# Mutations in a nanobody designed against a Micrococcales DUF1801 domain-containing protein

Target sequence (DUF1801 domain-containing protein): MTLHLPPEIAERIETVTHAGRRADALTLIEMLREITGVEPTLWKGIIGFGEYHYRYASGHSGTAPAAGFAPRAGASVIYLPDGIDTYAAELAGLGPHKTGVGCLYIARLDRTNLSVLEDILARSFAAVTAGTFTQRARESSGTSGRPPLDPPAPPAR

Starting nanobody (VHH, 119 residues): EVQLVESGGGLVQAGGSLRLSCAASGFTVSRYFMGWYRQAPGKQRVVVASILNRGRLTYANSVKGRFTISRDNAKNTVYLQMNSLKPEDTAVYYCARMDKSGNHLTFSWGQGTQVTVSS

The two are predicted to dock like this:
């Protein structure tokens, strides 16, 4: 079975030298394809699915992937634009992970409850894509004022 | 052309039940991300429950165990069974279909049906 990827995504996956991280990236791509129904696009190293518009309380606005992840050296960084606190109960059953304000760090998917992960991603996608950017602006208007997608900020394409 | 028509809303006492229906035309509900969303007065529209492309169901934490989303493909209709209703469930409920526009995601919305839960 051959996984068909957009050329820029295939190239991005090829830059991932850690074999386990590369396998996890392919798993996340298929999971997010099924959840979102769209093909991945590249956002400054982030493999993203769809887009949403946001507006911070400061008035800064832009576009970000509606769902996405980035394979990094130490973990897969999975983005939850609606914020990590929404999923506190589900995270207890996820398996080993670390969290940021709007992201989830998973070193190994083979130690992860994928059913829980899939539920979190599906719920985040549903929340983000239906005009929830004002809630995101309120959530991200804390002391930092920066977007939940901390590393790195997605570029406008 | 896509149309979504919600029905089944009304006034109900706390602890009661309602079943919302979303009759769809112009497309086949089984092929799309479909969802129920609600908007309380002065608040943003938020997701309540959804059926993803392959039939996976999702629920907001505030409604898990009380609400059930389903579909009837023969009638091209999506349902929201709402049990153990609470005053905080009071809102306009909207049926939605996610539109396929490449990577640009938008929704087709019904006109909504009012649900009012009195204490």
């Amino acid at each position: 079975m051959t996984l068909h990827l957009p050329p820029e995504i295939a190239e991005r996956i090829e830059t991932v030298t850690h074999a386990g991280r590369r396998a996890d990236a392919l798993t996340l791509i298929e999971m997010l394809r099924e959840i979102t129904g769209v093909e991945p696009t590249l956002w400054k190293g982030i493999i993203g699915f769809g887009e949403y518009h946001y507006r911070y309380a400061s008035g800064h606005s832009g576009t970000a992937p509606a769902a996405g992840f980035a394979p990094r050296a130490g973990a897969s960084v999975i983005y939850l634009p609606d914020g990590i606190d929404t999923y506190a109960a589900e995270l207890a059953g996820l398996g080993p992970h670390k969290t940021g304000v709007g992201c989830l760090y998973i070193a190994r998917l083979d130690r992860t409850n994928l059913s829980v992960l899939e539920d979190i991603l599906a719920r985040s996608f549903a929340a983000v894509t239906a005009g929830t950017f004002t809630q995101r602006a309120r959530e991200s208007s804390g002391t930092s004022g920066r977007p939940p997608l901390d590393p790195p900020a997605p570029p406008a394409r | 052309e896509v149309q979504l028509v919600e029905s089944g809303g009304g006034l109900v006492q706390a602890g009661g039940s309602l079943r919302l229906s979303c009759a769809a035309s112009g497309f086949t509900v089984s092929r799309y991300f479909m969802g129920w969303y609600r908007q309380a007065p002065g608040k943003q529209r938020v997701v309540v429950a959804s059926i993803l492309n392959r039939g996976r169901l999702t629920y907001a934490n505030s409604v898990k165990g009380r609400f059930t989303i389903s579909r009837d493909n023969a009638k091209n209709t999506v349902y929201l069974q709402m049990n153990s209703l609470k005053p905080e469930d009071t809102a306009v409920y909207y049926c939605a279909r996610m539109d396929k526009s490449g990577n640009h995601l938008t929704f087709s919305w019904g006109q909504g049906t009012q649900v009012t839960v009195s204490s």

The site centred on a target helix running through Glu118, Ala122, Phe125 and Ala126, the loop following it, and a second helix bearing Glu34 and Ile35. Hydrophobic side chains from the nanobody's framework and all three complementarity-determining regions (CDRs) covered the nonpolar surface. Around it, binder Arg54 formed a salt bridge with target Glu34, binder Arg56 with target Glu118, and binder Lys64 with target Glu90 and Asp119.

All structures and binding effects were predicted by computation, and none was measured experimentally. Residues are numbered sequentially along each chain, not by an antibody scheme. Each mutant was made from, and compared with, the best design so far, termed the baseline.

## F107L

F107L in CDR3 gave a large predicted gain. Leucine lay against target Thr129 and Ala130 at the end of the central helix, as phenylalanine had, and binder Met98 now reached Thr129 too. The smaller side chain may have let CDR3 settle more closely while keeping a nonpolar contact. This mutant became the baseline.

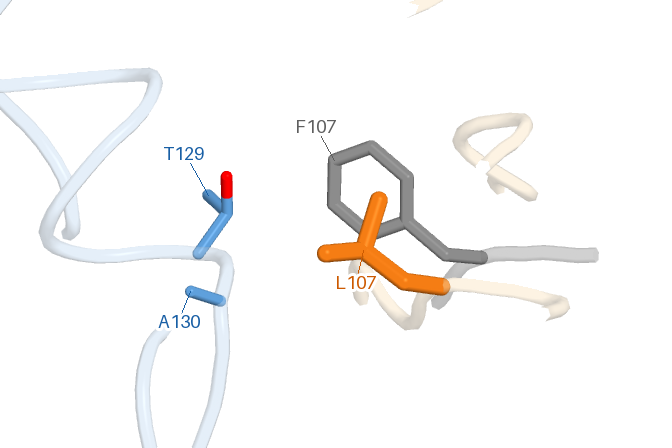
F107L beside target Thr129 and Ala130, with the old side chain in gray, the new one in orange and target residues in blue. These views use one predicted model apiece and draw its polar contacts as dashes; the text follows the consensus of the predictions, so the two can differ.

## R56K

R56K in CDR2 left predicted binding essentially unchanged. The arginine's salt bridge to target Glu118 gave way to lysine contacts with target Glu118 and Asp119. The nanobody shifted, and its Tyr59 backbone gained a hydrogen bond to target Arg123. Either positive residue seemed to suit this acidic patch, and Arg56 was kept.

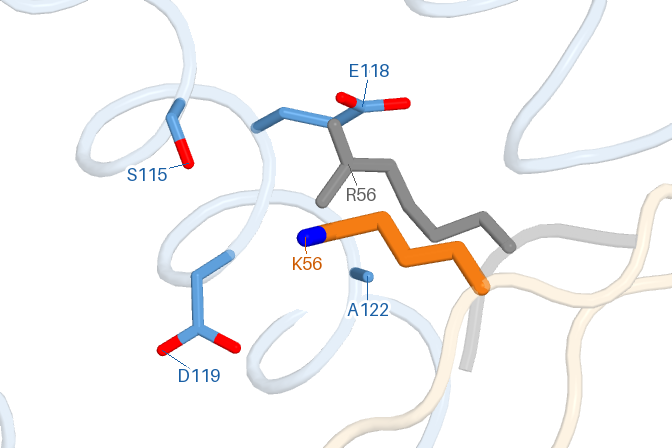
R56K with target Ser115, Glu118, Asp119 and Ala122.

## K100V

A predicted loss followed K100V in CDR3. Both side chains rested against target Val38, and binder His104 gained a hydrogen bond to target Glu51, so the contacts did not explain the result. The baseline stood.

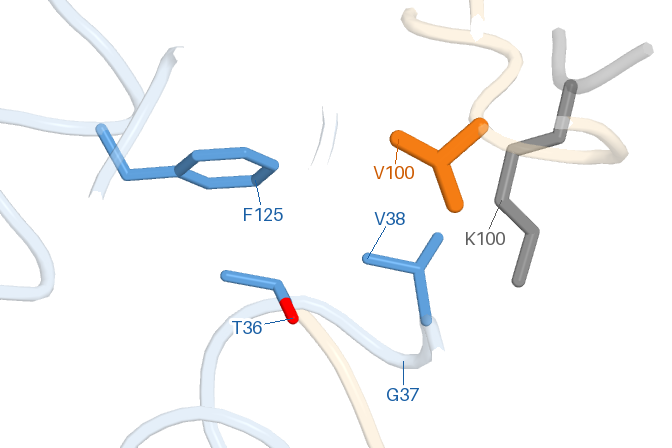
K100V near target Thr36, Gly37, Val38 and Phe125.

## L52V

L52V in CDR2 produced a predicted loss. Leucine had spanned the two target helices, touching Ile35 and Ala122, whereas valine reached only Ile35. It was probably too short to fill this nonpolar space and was not retained.

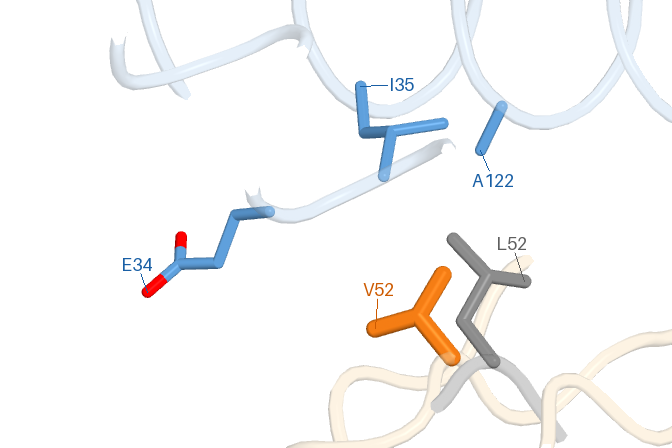
L52V with target Glu34, Ile35 and Ala122.

## L52V, R56Y, T58I and G102E

Combining L52V, R56Y, T58I and G102E caused a large predicted loss, and the complex could not be modelled reliably. In the baseline, binder Leu52, Arg56 and Thr58 had all engaged the central helix, while binder Gly102 grazed target Val38. Shortening residue 52 and removing the charge opposite target Glu118 may both have contributed, but their effects could not be separated. The set was dropped.

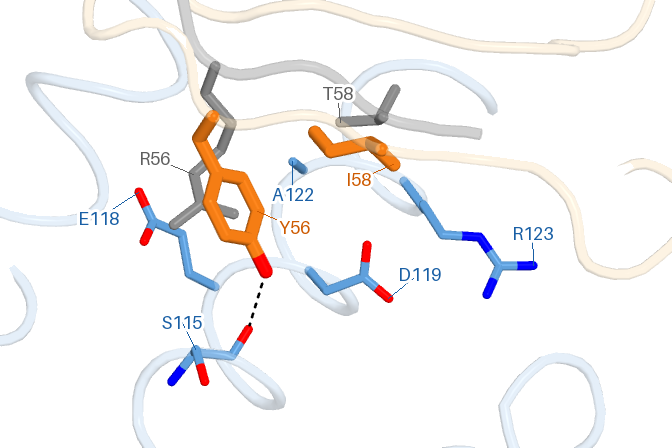
T58I and R56Y with target Glu118, Asp119, Ala122 and Arg123.

## F33W, Y59H, N103R and L105T

The mutant carrying F33W, Y59H, N103R and L105T showed a predicted loss. Binder Arg103 added a salt bridge to target Glu51 and contacts with target Thr41 and Trp43, while binder residue 59 remained peripheral. However, binder Trp33 lost contact with target Phe125, binder Thr105 with target Gly50 and Thr129, binder Thr58 with target Ala122, and binder Met98 with Thr129. Thinner packing along the helix plausibly outweighed the new charge pair, and none of the mutations was kept.

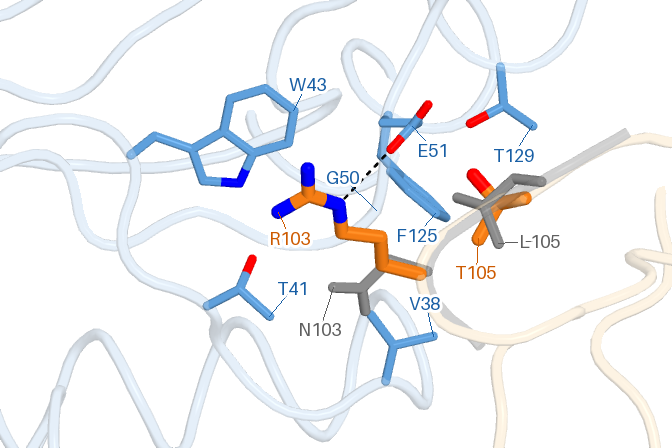
L105T and N103R with target Thr41, Trp43, Gly50, Glu51, Phe125 and Thr129.

## L52T

For L52T, the predicted loss was large. No dependable binding arrangement emerged in place of the one where leucine met target Ile35 and Ala122. Threonine resembles valine in size but carries a hydroxyl, so its poorer showing suggested that polarity was an added cost here. Leu52 stayed.

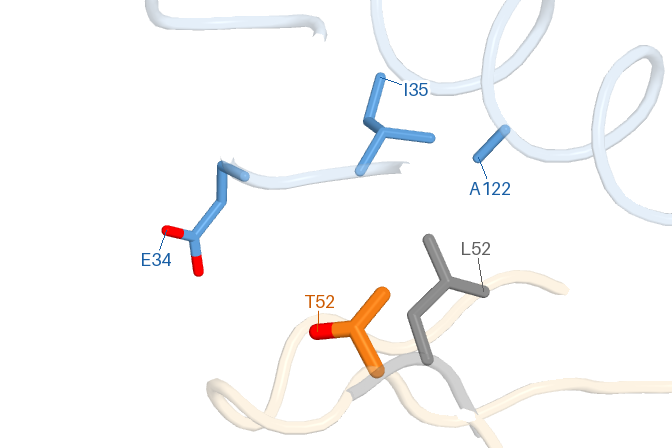
L52T near target Glu34, Ile35 and Ala122.

## N103Y

N103Y in CDR3 led to a predicted loss. Tyrosine preserved the asparagine's main-chain hydrogen bond with Glu51, on a target strand, and added contacts with target Thr41, Pro154 and Pro155. The broader contact gave no clear reason for the decline, and the mutation was set aside.

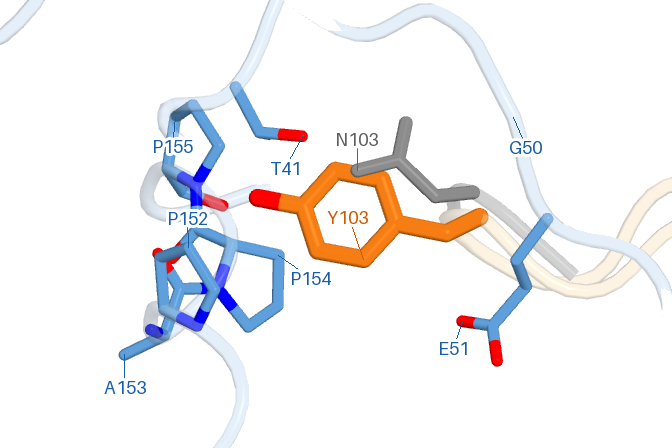
N103Y with target Thr41, Glu51, Pro154 and Pro155.

## R56N, T58Q, N103K and L107V

Together, R56N, T58Q, N103K and L107V brought a large predicted loss, leaving the nanobody's placement uncertain. The replaced residues had contacted target Glu118, Ala122 and Arg123 through CDR2, and target Glu51, Thr129 and Ala130 through CDR3. With so much of the interface altered, no single mutation could be blamed. The baseline was retained.

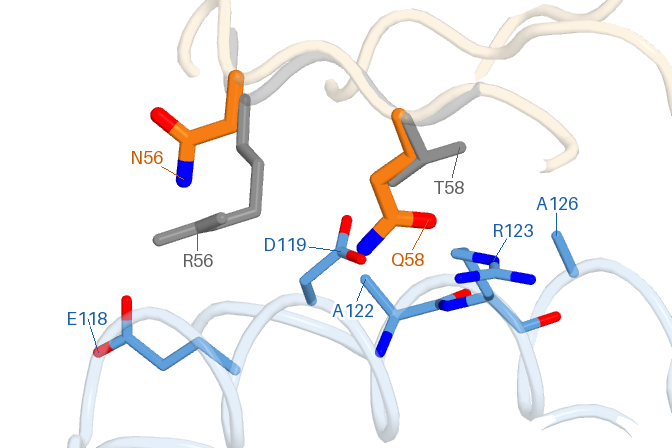
T58Q and R56N, with the mutant superimposed on the baseline pose, near target Glu118, Asp119, Ala122 and Arg123.

## N103L

N103L resulted in a large predicted loss and was not adopted. Leucine kept the backbone hydrogen bond to target Glu51 and reached target Thr41, but binder Phe33 lost its contact with target Phe125. A wholly nonpolar side chain may have been a poor match for the strand's polar groups.

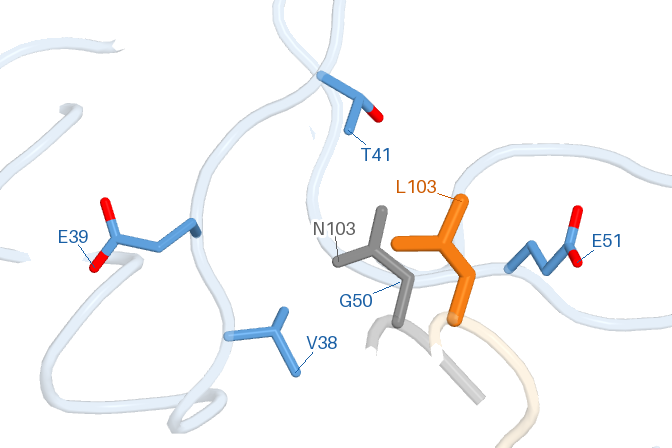
N103L with target Glu39, Thr41, Gly50 and Glu51.

## F33I

F33I in CDR1 yielded a large predicted gain. Phenylalanine had lain against target Phe125 and Ala126, whereas isoleucine only brushed target Ile35, Thr36 and Phe125. Binder Asn53 meanwhile gained contact with target Gly37. Since direct contact at position 33 diminished, the benefit may have come from removing a bulky ring and letting neighbouring residues fit better. F33I joined F107L in the baseline.

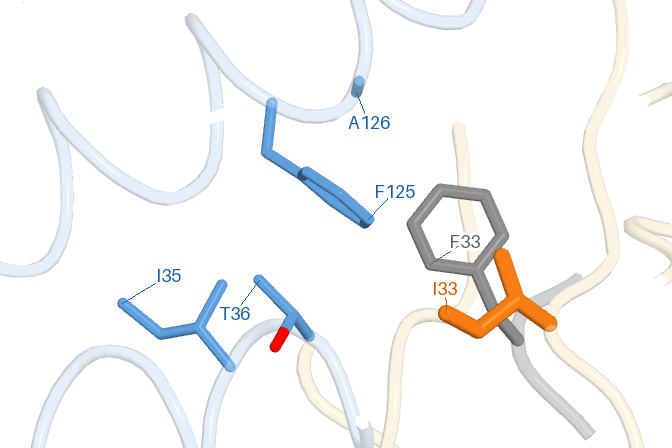
F33I with target Ile35, Thr36, Phe125 and Ala126.

## N53Q, H104N, L105N and L107Q

A large predicted loss accompanied N53Q, H104N, L105N and L107Q. The nanobody moved, and its residues 103 and 105 lost their main-chain hydrogen bonds with target Glu51. Binder Asn105 bonded to target His53 instead of covering target Gly50 and Phe125, binder Gln107 left target Ala130, and binder Asn104 met target Thr129. Hydrogen bonds from binder residues 53 and 100 to the target backbone also disappeared. Making both leucines polar was a plausible but unisolated cause, and the set was discarded.

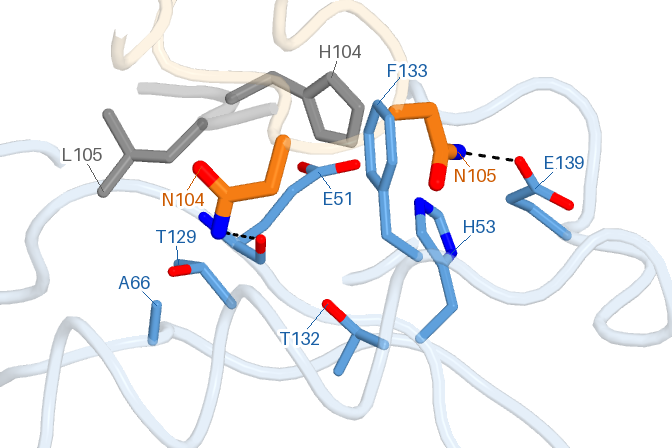
L105N and H104N, with the baseline nanobody superimposed on the new pose, near target Glu51, His53 and Thr129.

## M98L

M98L in CDR3 incurred a large predicted loss. Both residues contacted target Phe125 and Thr129, so the contacts offered no explanation. The flexible, unbranched methionine may have fitted the helix surface better, and it was kept.

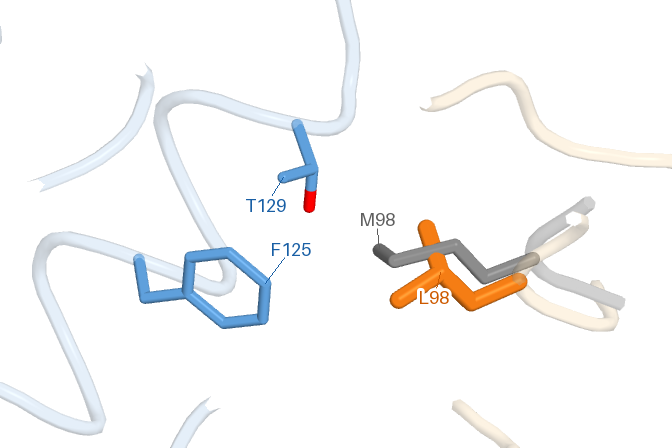
M98L beside target Phe125 and Thr129.

## N53R

N53R in CDR2 gave a large predicted loss. Asparagine had hydrogen-bonded to the backbone of target Glu34 and sat against target Gly37, while arginine only skimmed these residues and target Arg33. Binder Leu52 also exchanged target Ala122 for Ile35. In this background, the longer side chain apparently could not reproduce the backbone bond. The baseline was unchanged.

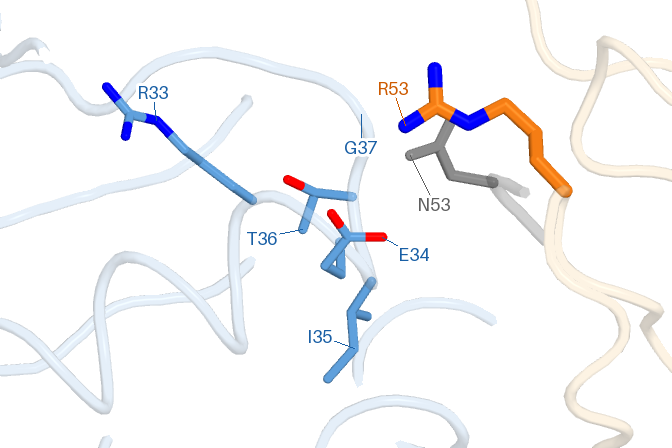
N53R with target Arg33, Glu34, Ile35 and Gly37.

## N103Q

N103Q made no appreciable difference to predicted binding. Glutamine kept the main-chain bond with target Glu51, added hydrogen bonds to the backbone of target Glu39 and Gly50, and touched target Thr41. Binder Thr58, however, lost contact with target Ala122 and Arg123, which may have offset these additions. The baseline kept Asn103.

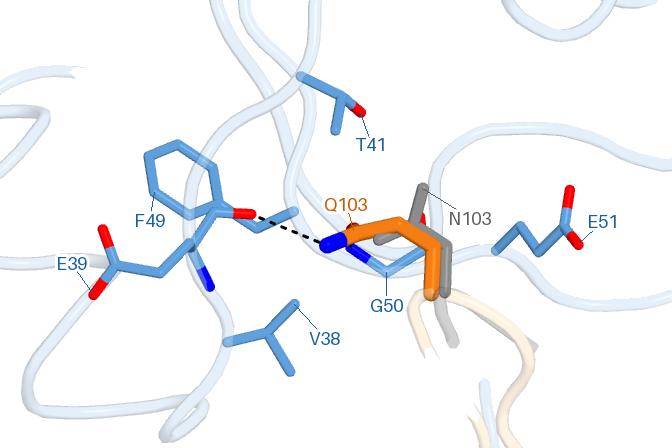
N103Q with target Glu39, Thr41, Gly50 and Glu51.

## M98Y

With M98Y came a large predicted loss, and no trustworthy model of the complex was obtained. The space that methionine occupied beside target Phe125 and Thr129 probably could not take a rigid ring. Together with M98L, this suggested a requirement for shape as well as hydrophobicity. Met98 remained.

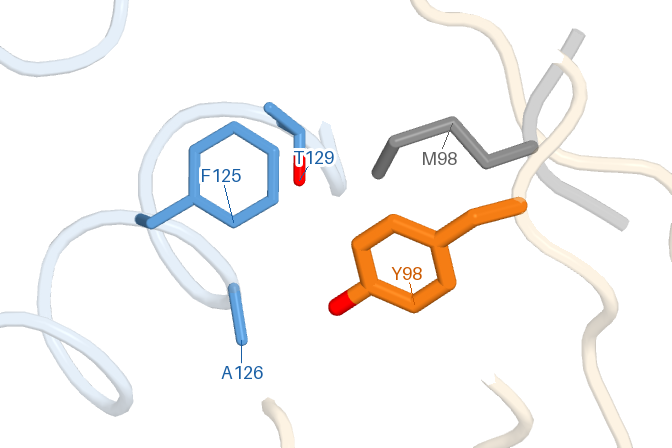
M98Y near target Phe125, Ala126 and Thr129.

## L52F, N53R, K100V and N103Q

Combining L52F, N53R, K100V and N103Q produced a predicted gain. Binder Phe52 spanned target Ile35 and Ala122, where the baseline leucine had reached only Ala122. Binder Arg53 this time bonded to the backbone of target Glu34, and binder Gln103 again bonded to that of target Glu39 and Gly50. Binder Val100 stayed against target Val38 but lacked the lysine's hydrogen bond to target Gly37. Elsewhere, binder Ile33 settled against target Phe125, binder Gln44 bonded to target Thr134, and binder Arg56 took over the salt bridge to target Asp119 from binder Lys64.

Alone, N53R and K100V had given predicted losses, the latter on an earlier baseline, and N103Q had been neutral. The phenylalanine may have changed how its neighbours fitted, but L52F was never examined singly, so the gain could be assigned only to the set. All four mutations entered the baseline.

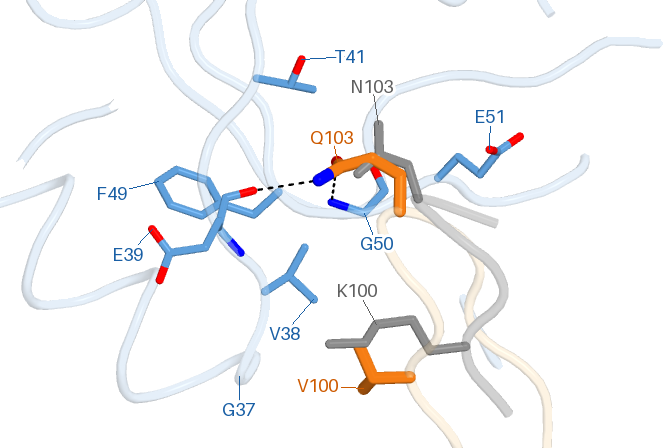
N103Q and K100V with target Gly37, Val38, Glu39, Thr41, Gly50 and Glu51.

## R53Y

R53Y caused a large predicted loss. Tyrosine gave up the backbone hydrogen bond to target Glu34 for one to target Thr36 and lay against target Thr36 and Gly37, while binder Gln103 lost its packing against target Gly50. Every mutant at position 53 that lacked the Glu34 bond fared poorly, suggesting that it mattered. Arg53 was retained.

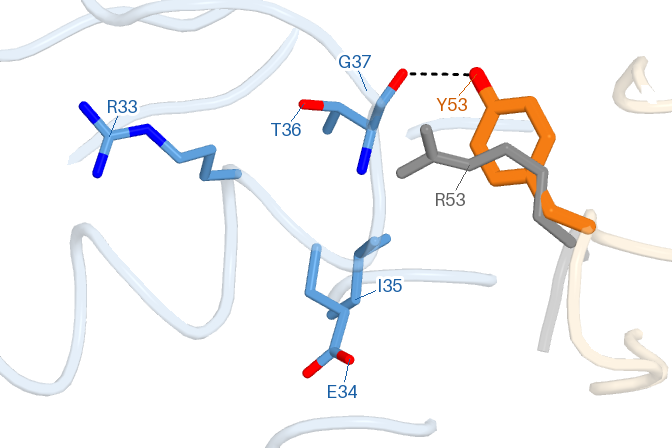
R53Y with target Glu34, Thr36 and Gly37.

## Final design

The best design carried F33I, L52F, N53R, K100V, N103Q and F107L. It showed a large predicted gain over the start, and its interface was modelled with confidence.

Final nanobody: EVQLVESGGGLVQAGGSLRLSCAASGFTVSRYIMGWYRQAPGKQRVVVASIFRRGRLTYANSVKGRFTISRDNAKNTVYLQMNSLKPEDTAVYYCARMDVSGQHLTLSWGQGTQVTVSS

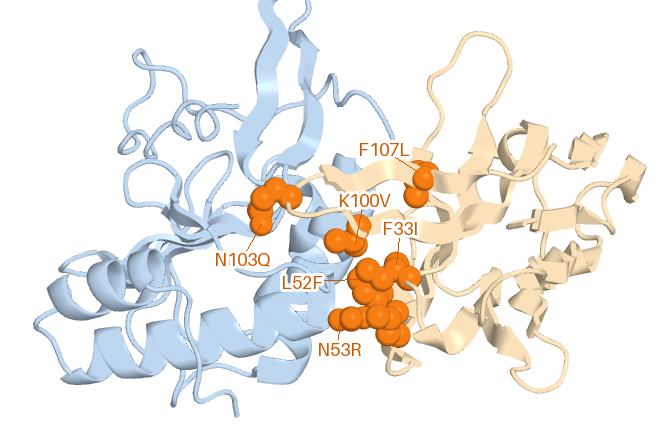
The final complex, with the target in pale blue, the nanobody in pale orange and side chains that differ from the start as orange spheres.

## What the predictions favored

The predictions favored a closely fitted nonpolar surface over the target stretch from Ala122 to Ala130, supported by framework Tyr37 and Val47. Binder position 52 did best with a hydrophobic residue long enough to bridge target Ile35 and Ala122. At binder positions 33 and 107, isoleucine and leucine respectively outperformed phenylalanine. Methionine was preferred at 98, although it made no clear target contact in the final model, and leucine at 105 covered target Phe125.

Around this core, the favored binder had a donor at 53 able to reach the backbone of target Glu34, an amide side chain at 103 with its main chain paired to target Glu51, and a positive residue at 56 facing target Glu118 and Asp119.

The predictions argued against short or polar residues at binder position 52, tyrosine at 53, and leucine or tyrosine at 98 or 103. Polar replacements at 105 and 107 also fared poorly, though only combinations tested them. Added contacts did not ensure a predicted gain, and binder Arg53 and Val100 were favored only as part of a set with Phe52 and Gln103.